# Mutating a helical minibinder against RusA

The site on RusA, a crossover junction endodeoxyribonuclease, posed a problem of mixed chemistry. Prolines, leucines and a methionine lay among charged side chains, so a binder had to cover nonpolar surface while leaving the neighboring charges either solvated or paired.

The target sequence: MTNVNLDLPFPPSGNHMYKHTRQGHHYLTPLAREYYNLVATKVRMQCGVLELATPLEVICTLFPPDKRRRDLDNAWKVIGDSLTKSSFWLDDKWIRKLTLQWGEVQTPAMARLFIGNYVEKETTL

The starting binder, 64 residues long: GLETVIAMRKFLSDQATVAWAGYMKKLEENGNYEDKAAAEAYKAKVKELEDFDAKLAKIQALLQ

Backbone model:
Amino acid sequence: MTNVNLDLPFPPSGNHMYKHTRQGHHYLTPLAREYYNLVATKVRMQCGVLELATPLEVICTLFPPDKRRRDLDNAWKVIGDSLTKSSFWLDDKWIRKLTLQWGEVQTPAMARLFIGNYVEKETTL
Amino acid sequence: GLETVIAMRKFLSDQATVAWAGYMKKLEENGNYEDKAAAEAYKAKVKELEDFDAKLAKIQALLQ
Repeated sequence: MTNVNLDLPFPPSGNHMYKHTRQGHHYLTPLAREYYNLVATKVRMQCGVLELATPLEVICTLFPPDKRRRDLDNAWKVIGDSLTKSSFWLDDKWIRKLTLQWGEVQTPAMARLFIGNYVEKETTL
Repeated sequence: GLETVIAMRKFLSDQATVAWAGYMKKLEENGNYEDKAAAEAYKAKVKELEDFDAKLAKIQALLQ
């Protein structure tokens, strides 16, 4: 597999992804569905359907719209789930190394992913 | 040609991404209340992209 570069829309915050019912169930909001559809379009354009199922390294850089404090791992959860729904990989459990980082404030805000094969280090006895 | 189609799809997809970023920024600025103009701008760009893709699929089916 050659390395893959993806530019994705900046993810909505986690509080916009799910609603809860009075019975305690959770379901996707319309906004979450829109984000997933937009990601699916970007994946189809750049990669087609890959269904990656080999060890991976992922570097995810988030370029935020302003300096407001945001949670990196919540943003990653949205992105990772969207890539799984887009059949970019079969399961995100194939990720052996994940680097999450903030980039510079940018207009428009976005996420940039670099995905490559993860090479296992030699086992030390 | 094919290069022009690829460039136009990318342009429309990039425009939808820009509109999405604006819609999300307004949502955060407005304390999680939707800005209708920003939402409509986003939806219009998505529709342009979807309409383009539907035309391409129709053309591809006719050429088979």

The binder met the site with two helices and the loop between them. Every structure and effect on binding described here came from computation, and none was measured. Each variant was compared with its parent, the best design up to that point, and its mutations were carried forward only if it came out ahead.

## L49->S

The L49->S variant scored below the starting design. L49, on the binder's second helix, had rested against target T41, and with serine there the binder could not be placed reliably. The small polar side chain may have removed useful nonpolar surface.

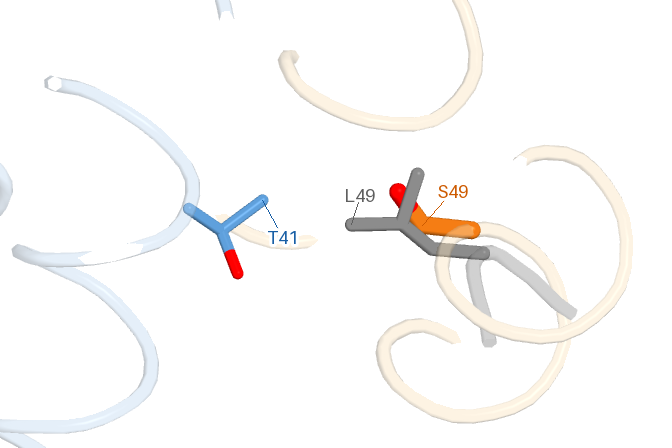
L49->S beside target T41, with the old side chain in gray, the new one in orange and the target in blue. In every panel, a dashed line is a polar contact in that particular model; a bond that most other predictions lack is treated as absent in the text.

## E34->D and D53->E

With E34->D and D53->E, the binder was predicted to bind far more tightly, and this variant became the parent. In the binder's loop, E34 had lacked a steady partner, whereas the shorter D34 formed a salt bridge with target K19. On helix 2, D53 had only grazed target R44, while the longer E53 lay against target M45. Other contacts shifted too, and binder D14 lost its salt bridge to target K42. Both mutations preserved charge, suggesting that reach mattered, but their contributions could not be separated.

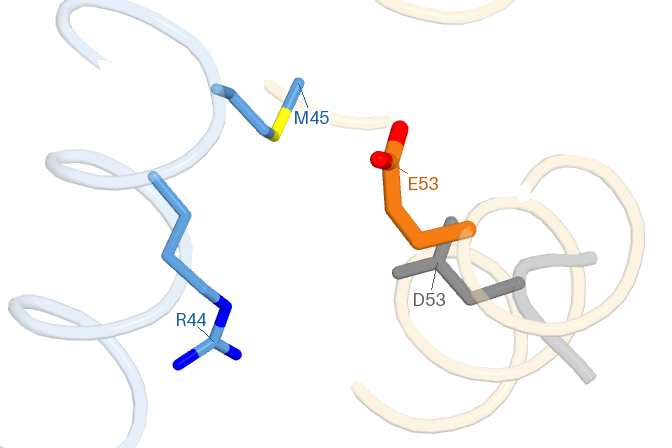
D53->E with target R44 and M45.

## S13->T and E53->D

Combining S13->T with E53->D put the variant far behind in the prediction. On helix 1, S13 had hydrogen-bonded to target K42 and touched target M45; threonine merely leaned on K42. Aspartate at binder position 53 had no steady contact. Both positions thus let go of M45, and either could have caused the drop.

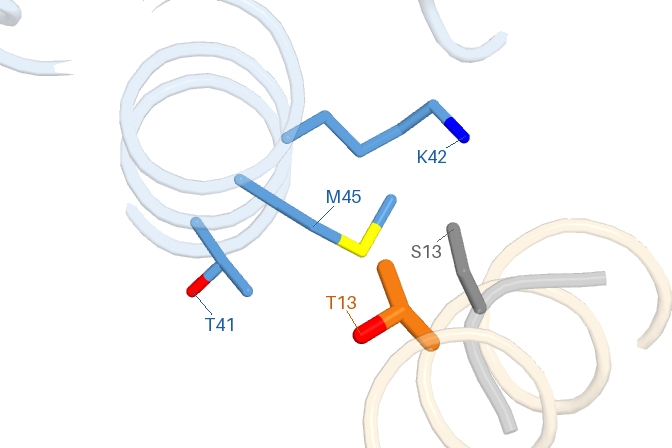
S13->T with target T41, K42 and M45.

## L27->F and E50->D

The pair L27->F and E50->D scored far below the parent. Binder L27 had sat against target L31, and binder E50 had just brushed target T41. The variant had no dependable binding geometry, so crowding by the larger ring remained only one possible explanation.

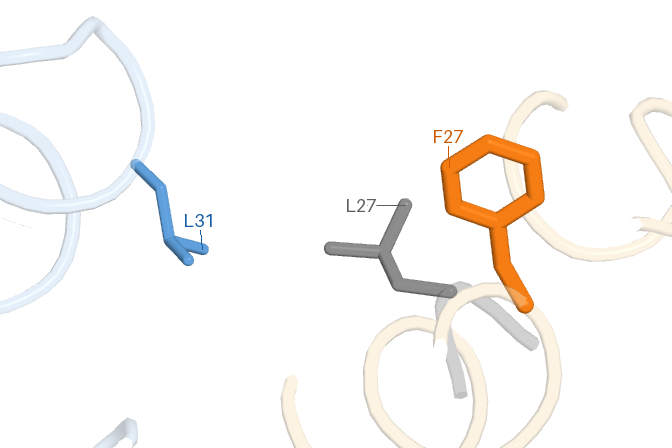
L27->F near target L31, with the variant superimposed on the parent's pose.

## W20->Y and E53->D

Much weaker binding was predicted for W20->Y with E53->D. Binder W20 had nestled among target P9, P12, L31, E34, Y35 and L38 and hydrogen-bonded to the backbone of F10, while binder E53 had touched target M45. No convincing complex emerged for the variant. Tyrosine probably could not reproduce the indole's breadth and donor geometry, although E53->D may have shared the blame.

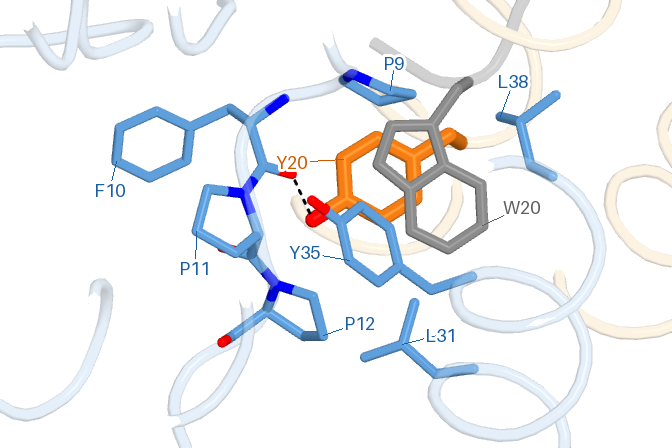
W20->Y among target P9, F10, P11, P12, L31, Y35 and L38.

## Y33->F

On its own, Y33->F came out behind in the prediction. Either ring at this loop position lay against target H16, and binder R9 even gained a hydrogen bond to the backbone of target M45. The contacts did not explain the cost of losing the hydroxyl.

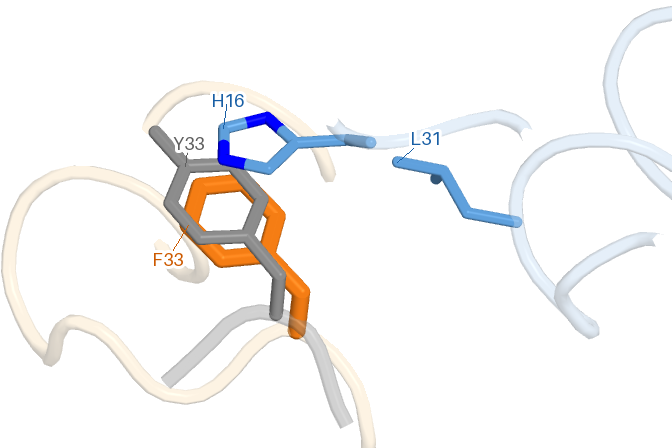
Y33->F with target H16 and L31.

## E28->L and K43->I

The variant carrying E28->L and K43->I was predicted to bind far more weakly. Binder E28 had formed salt bridges with target R68 and R70, despite the nearby like charge of target D66, and binder K43 had paired with target E34. With both replaced by hydrocarbon, the binder's placement became uncertain, plausibly because those ion pairs had helped orient it.

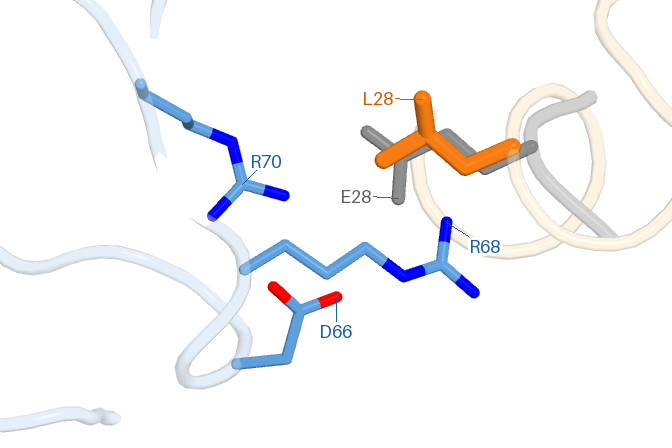
E28->L with target D66, R68 and R70.

## R9->Y

R9->Y scored below the parent. The tyrosine, on helix 1, kept arginine's contact with target M45 and added a hydrogen bond to the backbone of target K42, while binder E53 gained a salt bridge to target R44. These apparent gains left the decline unexplained.

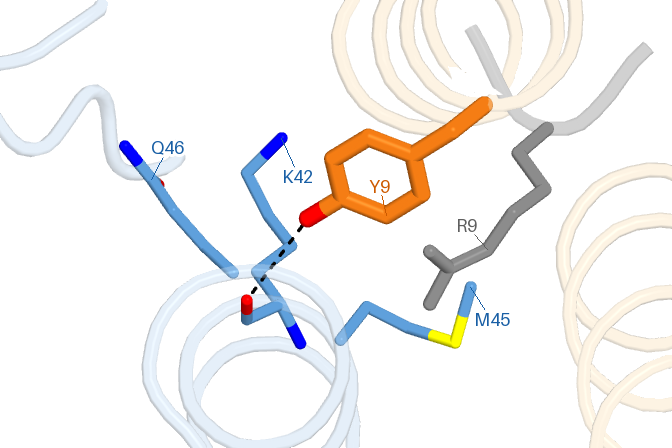
R9->Y with target K42, M45 and Q46.

## K26->Y and A61->K

Together, K26->Y and A61->K left predicted binding about the same, and the parent was retained. Neither position, one on each helix, engaged the target steadily before or after, which fitted the indifferent result.

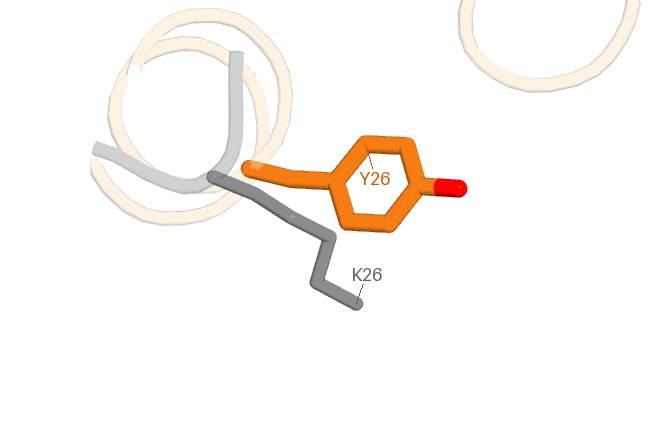
K26->Y, with no target residue near enough to draw.

## R9->M

Weaker binding was predicted for R9->M. Methionine still touched target M45, and binder E53 picked up a salt bridge with target R44, but binder D34 lost its pairing with target K19. Since tyrosine and methionine both fell short, arginine's charge may have helped in a way its direct contacts did not reveal.

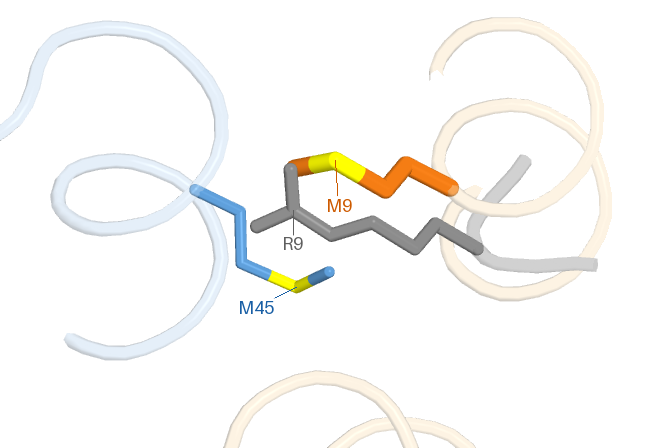
R9->M beside target M45.

## S13->D

The single mutation S13->D scored far above the parent and was carried forward. Aspartate preserved serine's backbone hydrogen bond with target K42 and its contact with M45, but now formed a salt bridge with K42 and a hydrogen bond to target Q46. A carboxylate offers both a countercharge for lysine and an acceptor for glutamine's amide, a combination that neither serine nor threonine provides. That apparently outweighed losses along helix 2, where binder Y42, K43 and L49 gave up interactions with target L38, E34 and T41, respectively.

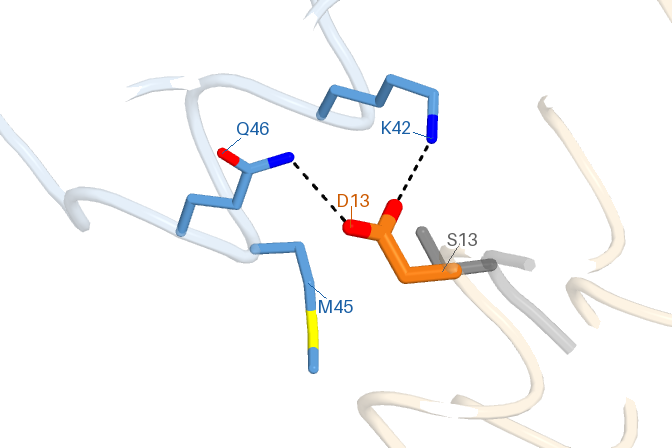
S13->D with target K42, M45 and Q46.

## A16->L and A39->M

A16->L with A39->M came out ahead in the prediction, giving a new parent. On helix 1, A16 had scarcely reached the target, whereas leucine settled against target L38 and M45. On helix 2, A39 had made no steady contact, and methionine extended to target P30 and E34. Binder K43 also regained its salt bridge with E34. The larger side chains probably filled space that alanine had left open, though neither was tested alone.

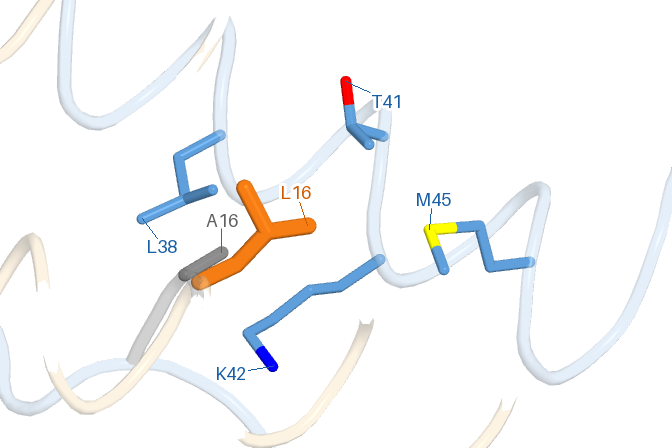
A16->L with target L38, T41, K42 and M45.

## Y33->H and E53->R

The Y33->H and E53->R variant was predicted to bind more weakly. Histidine maintained the loop's contact with target H16 and also reached L31. Arginine still lay against target M45, but the salt bridge that binder E53 made with target R44 in this parent was gone. Charge reversal was a plausible cause, though replacing Y33 had already proved costly by itself.

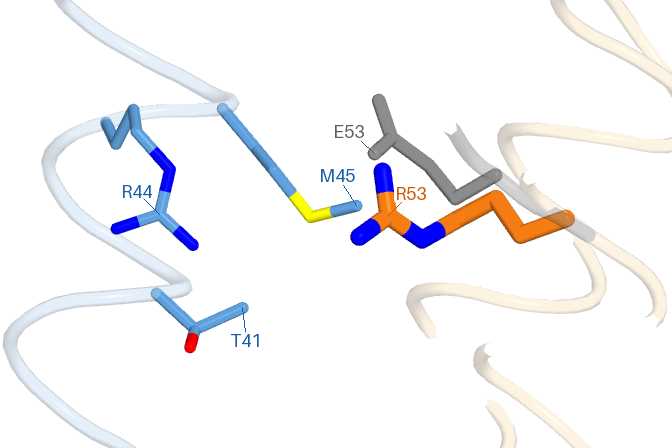
E53->R with target T41, R44 and M45.

## E28->S and M39->K

Introducing E28->S and M39->K left the design far behind in the prediction. Binder residue 28 traded its salt bridge with target R68 for a hydrogen bond, and lysine kept neither of methionine's contacts with target P30 and E34. Among other shifts, binder L16 came away from target M45, and binder Y33 from target H16. Lost charge pairing, lost packing or both could have been responsible.

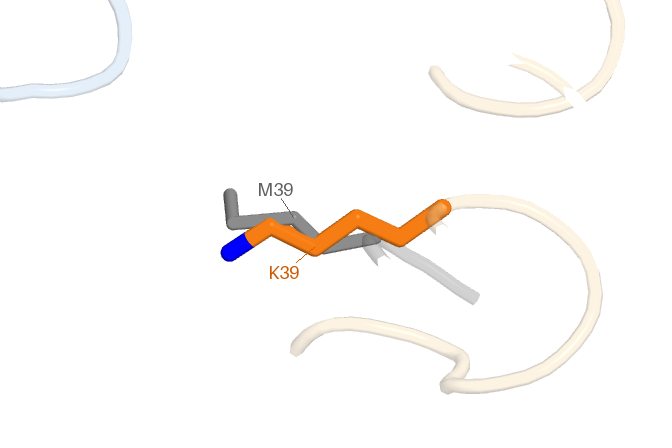
M39->K, with the parent binder superimposed on the new pose and no target residue near enough to draw.

## T17->Q and W20->K

T17->Q combined with W20->K scored far below the parent. Binder T17 had hydrogen-bonded to target K42 and touched P108, a helical turn from where W20 lay among the target's prolines and leucines. The variant had no well-defined position on the target. A flexible, charged lysine seemed a poor substitute for the indole, but the glutamine's share was unknown.

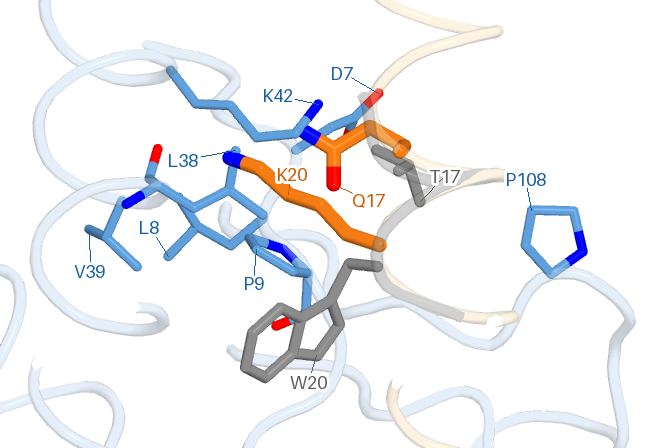
W20->K and T17->Q near target D7, L8, P9, L38, V39, K42 and P108, with the variant superimposed on the parent's pose.

## Y42->F and E50->S

The prediction was essentially unchanged by Y42->F and E50->S, so neither was kept. Binder Y42 had only skimmed target E34 and L38, and phenylalanine made firmer contact with L38. Serine lost glutamate's hydrogen bond to target T41, retaining only glancing contacts. The effects may have canceled, or both may have been small.

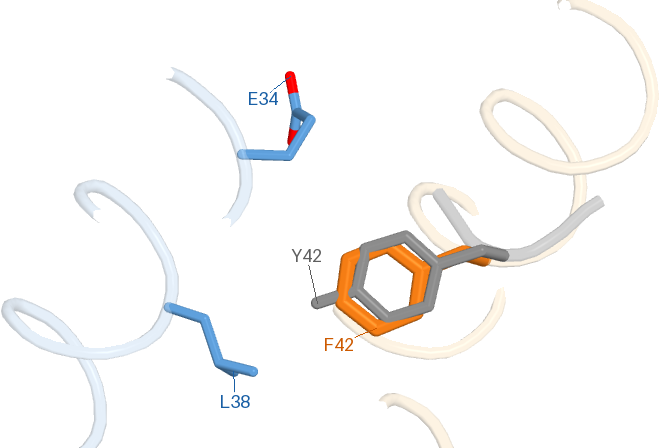
Y42->F with target E34 and L38.

## L2->I and K43->R

A variant with L2->I and K43->R scored about level with the parent, which stayed in place. Binder position 2 had no steady target contact with either side chain. Arginine reproduced lysine's packing and salt bridge with target E34, suggesting that either long cation could serve.

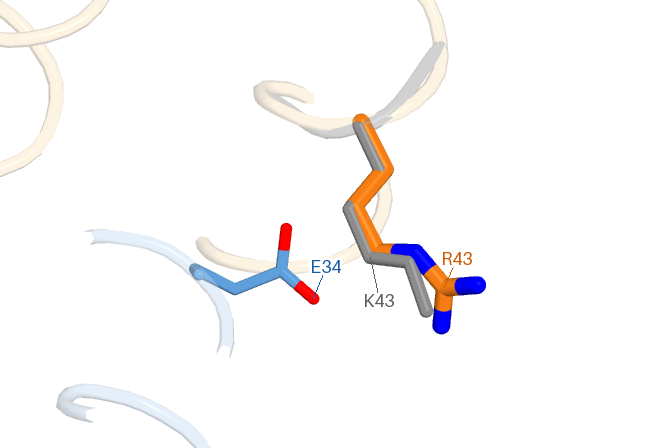
K43->R beside target E34.

## Y23->F

Y23->F made no appreciable difference to predicted binding and was not adopted. Both rings reached from helix 1 to target L31, although binder L27 lost its own contact with that leucine. Unlike at position 33, the hydroxyl appeared dispensable.

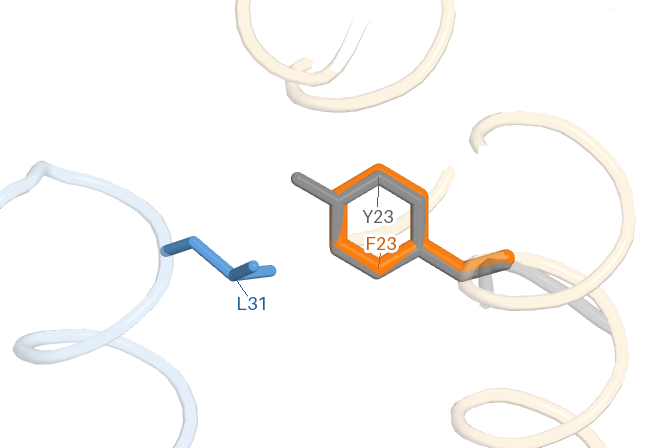
Y23->F beside target L31.

## The design with S13->D, A16->L, E34->D, A39->M and D53->E

The best design overall carried these five mutations. It was predicted to bind far more tightly than the starting binder, and its interface was modeled with confidence.

Its sequence: GLETVIAMRKFLDDQLTVAWAGYMKKLEENGNYDDKAAMEAYKAKVKELEDFEAKLAKIQALLQ

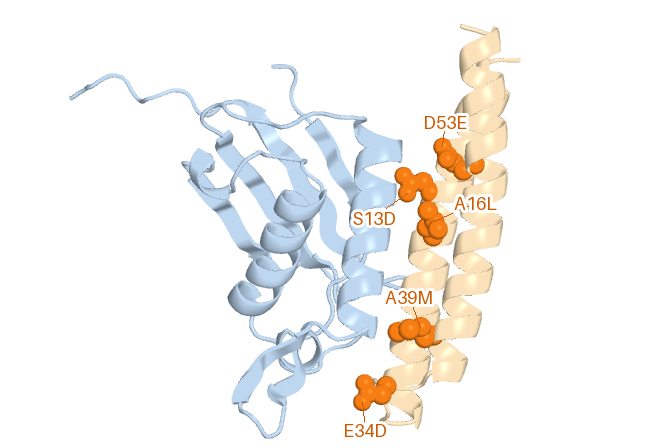
The final complex, with the target in pale blue, the binder in pale orange and the side chains that differ from the start as orange spheres.

The predictions favored a binder whose first helix carried the center of the interface. Tryptophan at position 20 covered the target's proline and leucine patch while hydrogen-bonding to its backbone. Around it, binder L16 reached target L38 and M45, binder T17, V18 and A21 met target P108, and either tyrosine or phenylalanine at 23 covered target L31. The clearest single preference was for aspartate at binder position 13, facing target K42 and Q46.

Around that center, the favored designs matched the target's charges, with acids at binder positions 28, 34 and 53 opposite target R68, K19 and R44, and lysine or arginine at 43 opposite target E34. A long nonpolar side chain at binder position 39 extended the packing to target P30. These preferences rested on paired mutations and were correspondingly less certain.

The predictions disfavored variants that replaced binder W20, neutralized E28, shortened or reversed the charge of E53, enlarged L27 or put lysine at 39, again always alongside a second mutation. They also disfavored the single substitutions tried at binder R9, Y33 and L49. At R9 and Y33, keeping the visible contacts was not enough to keep the predicted affinity.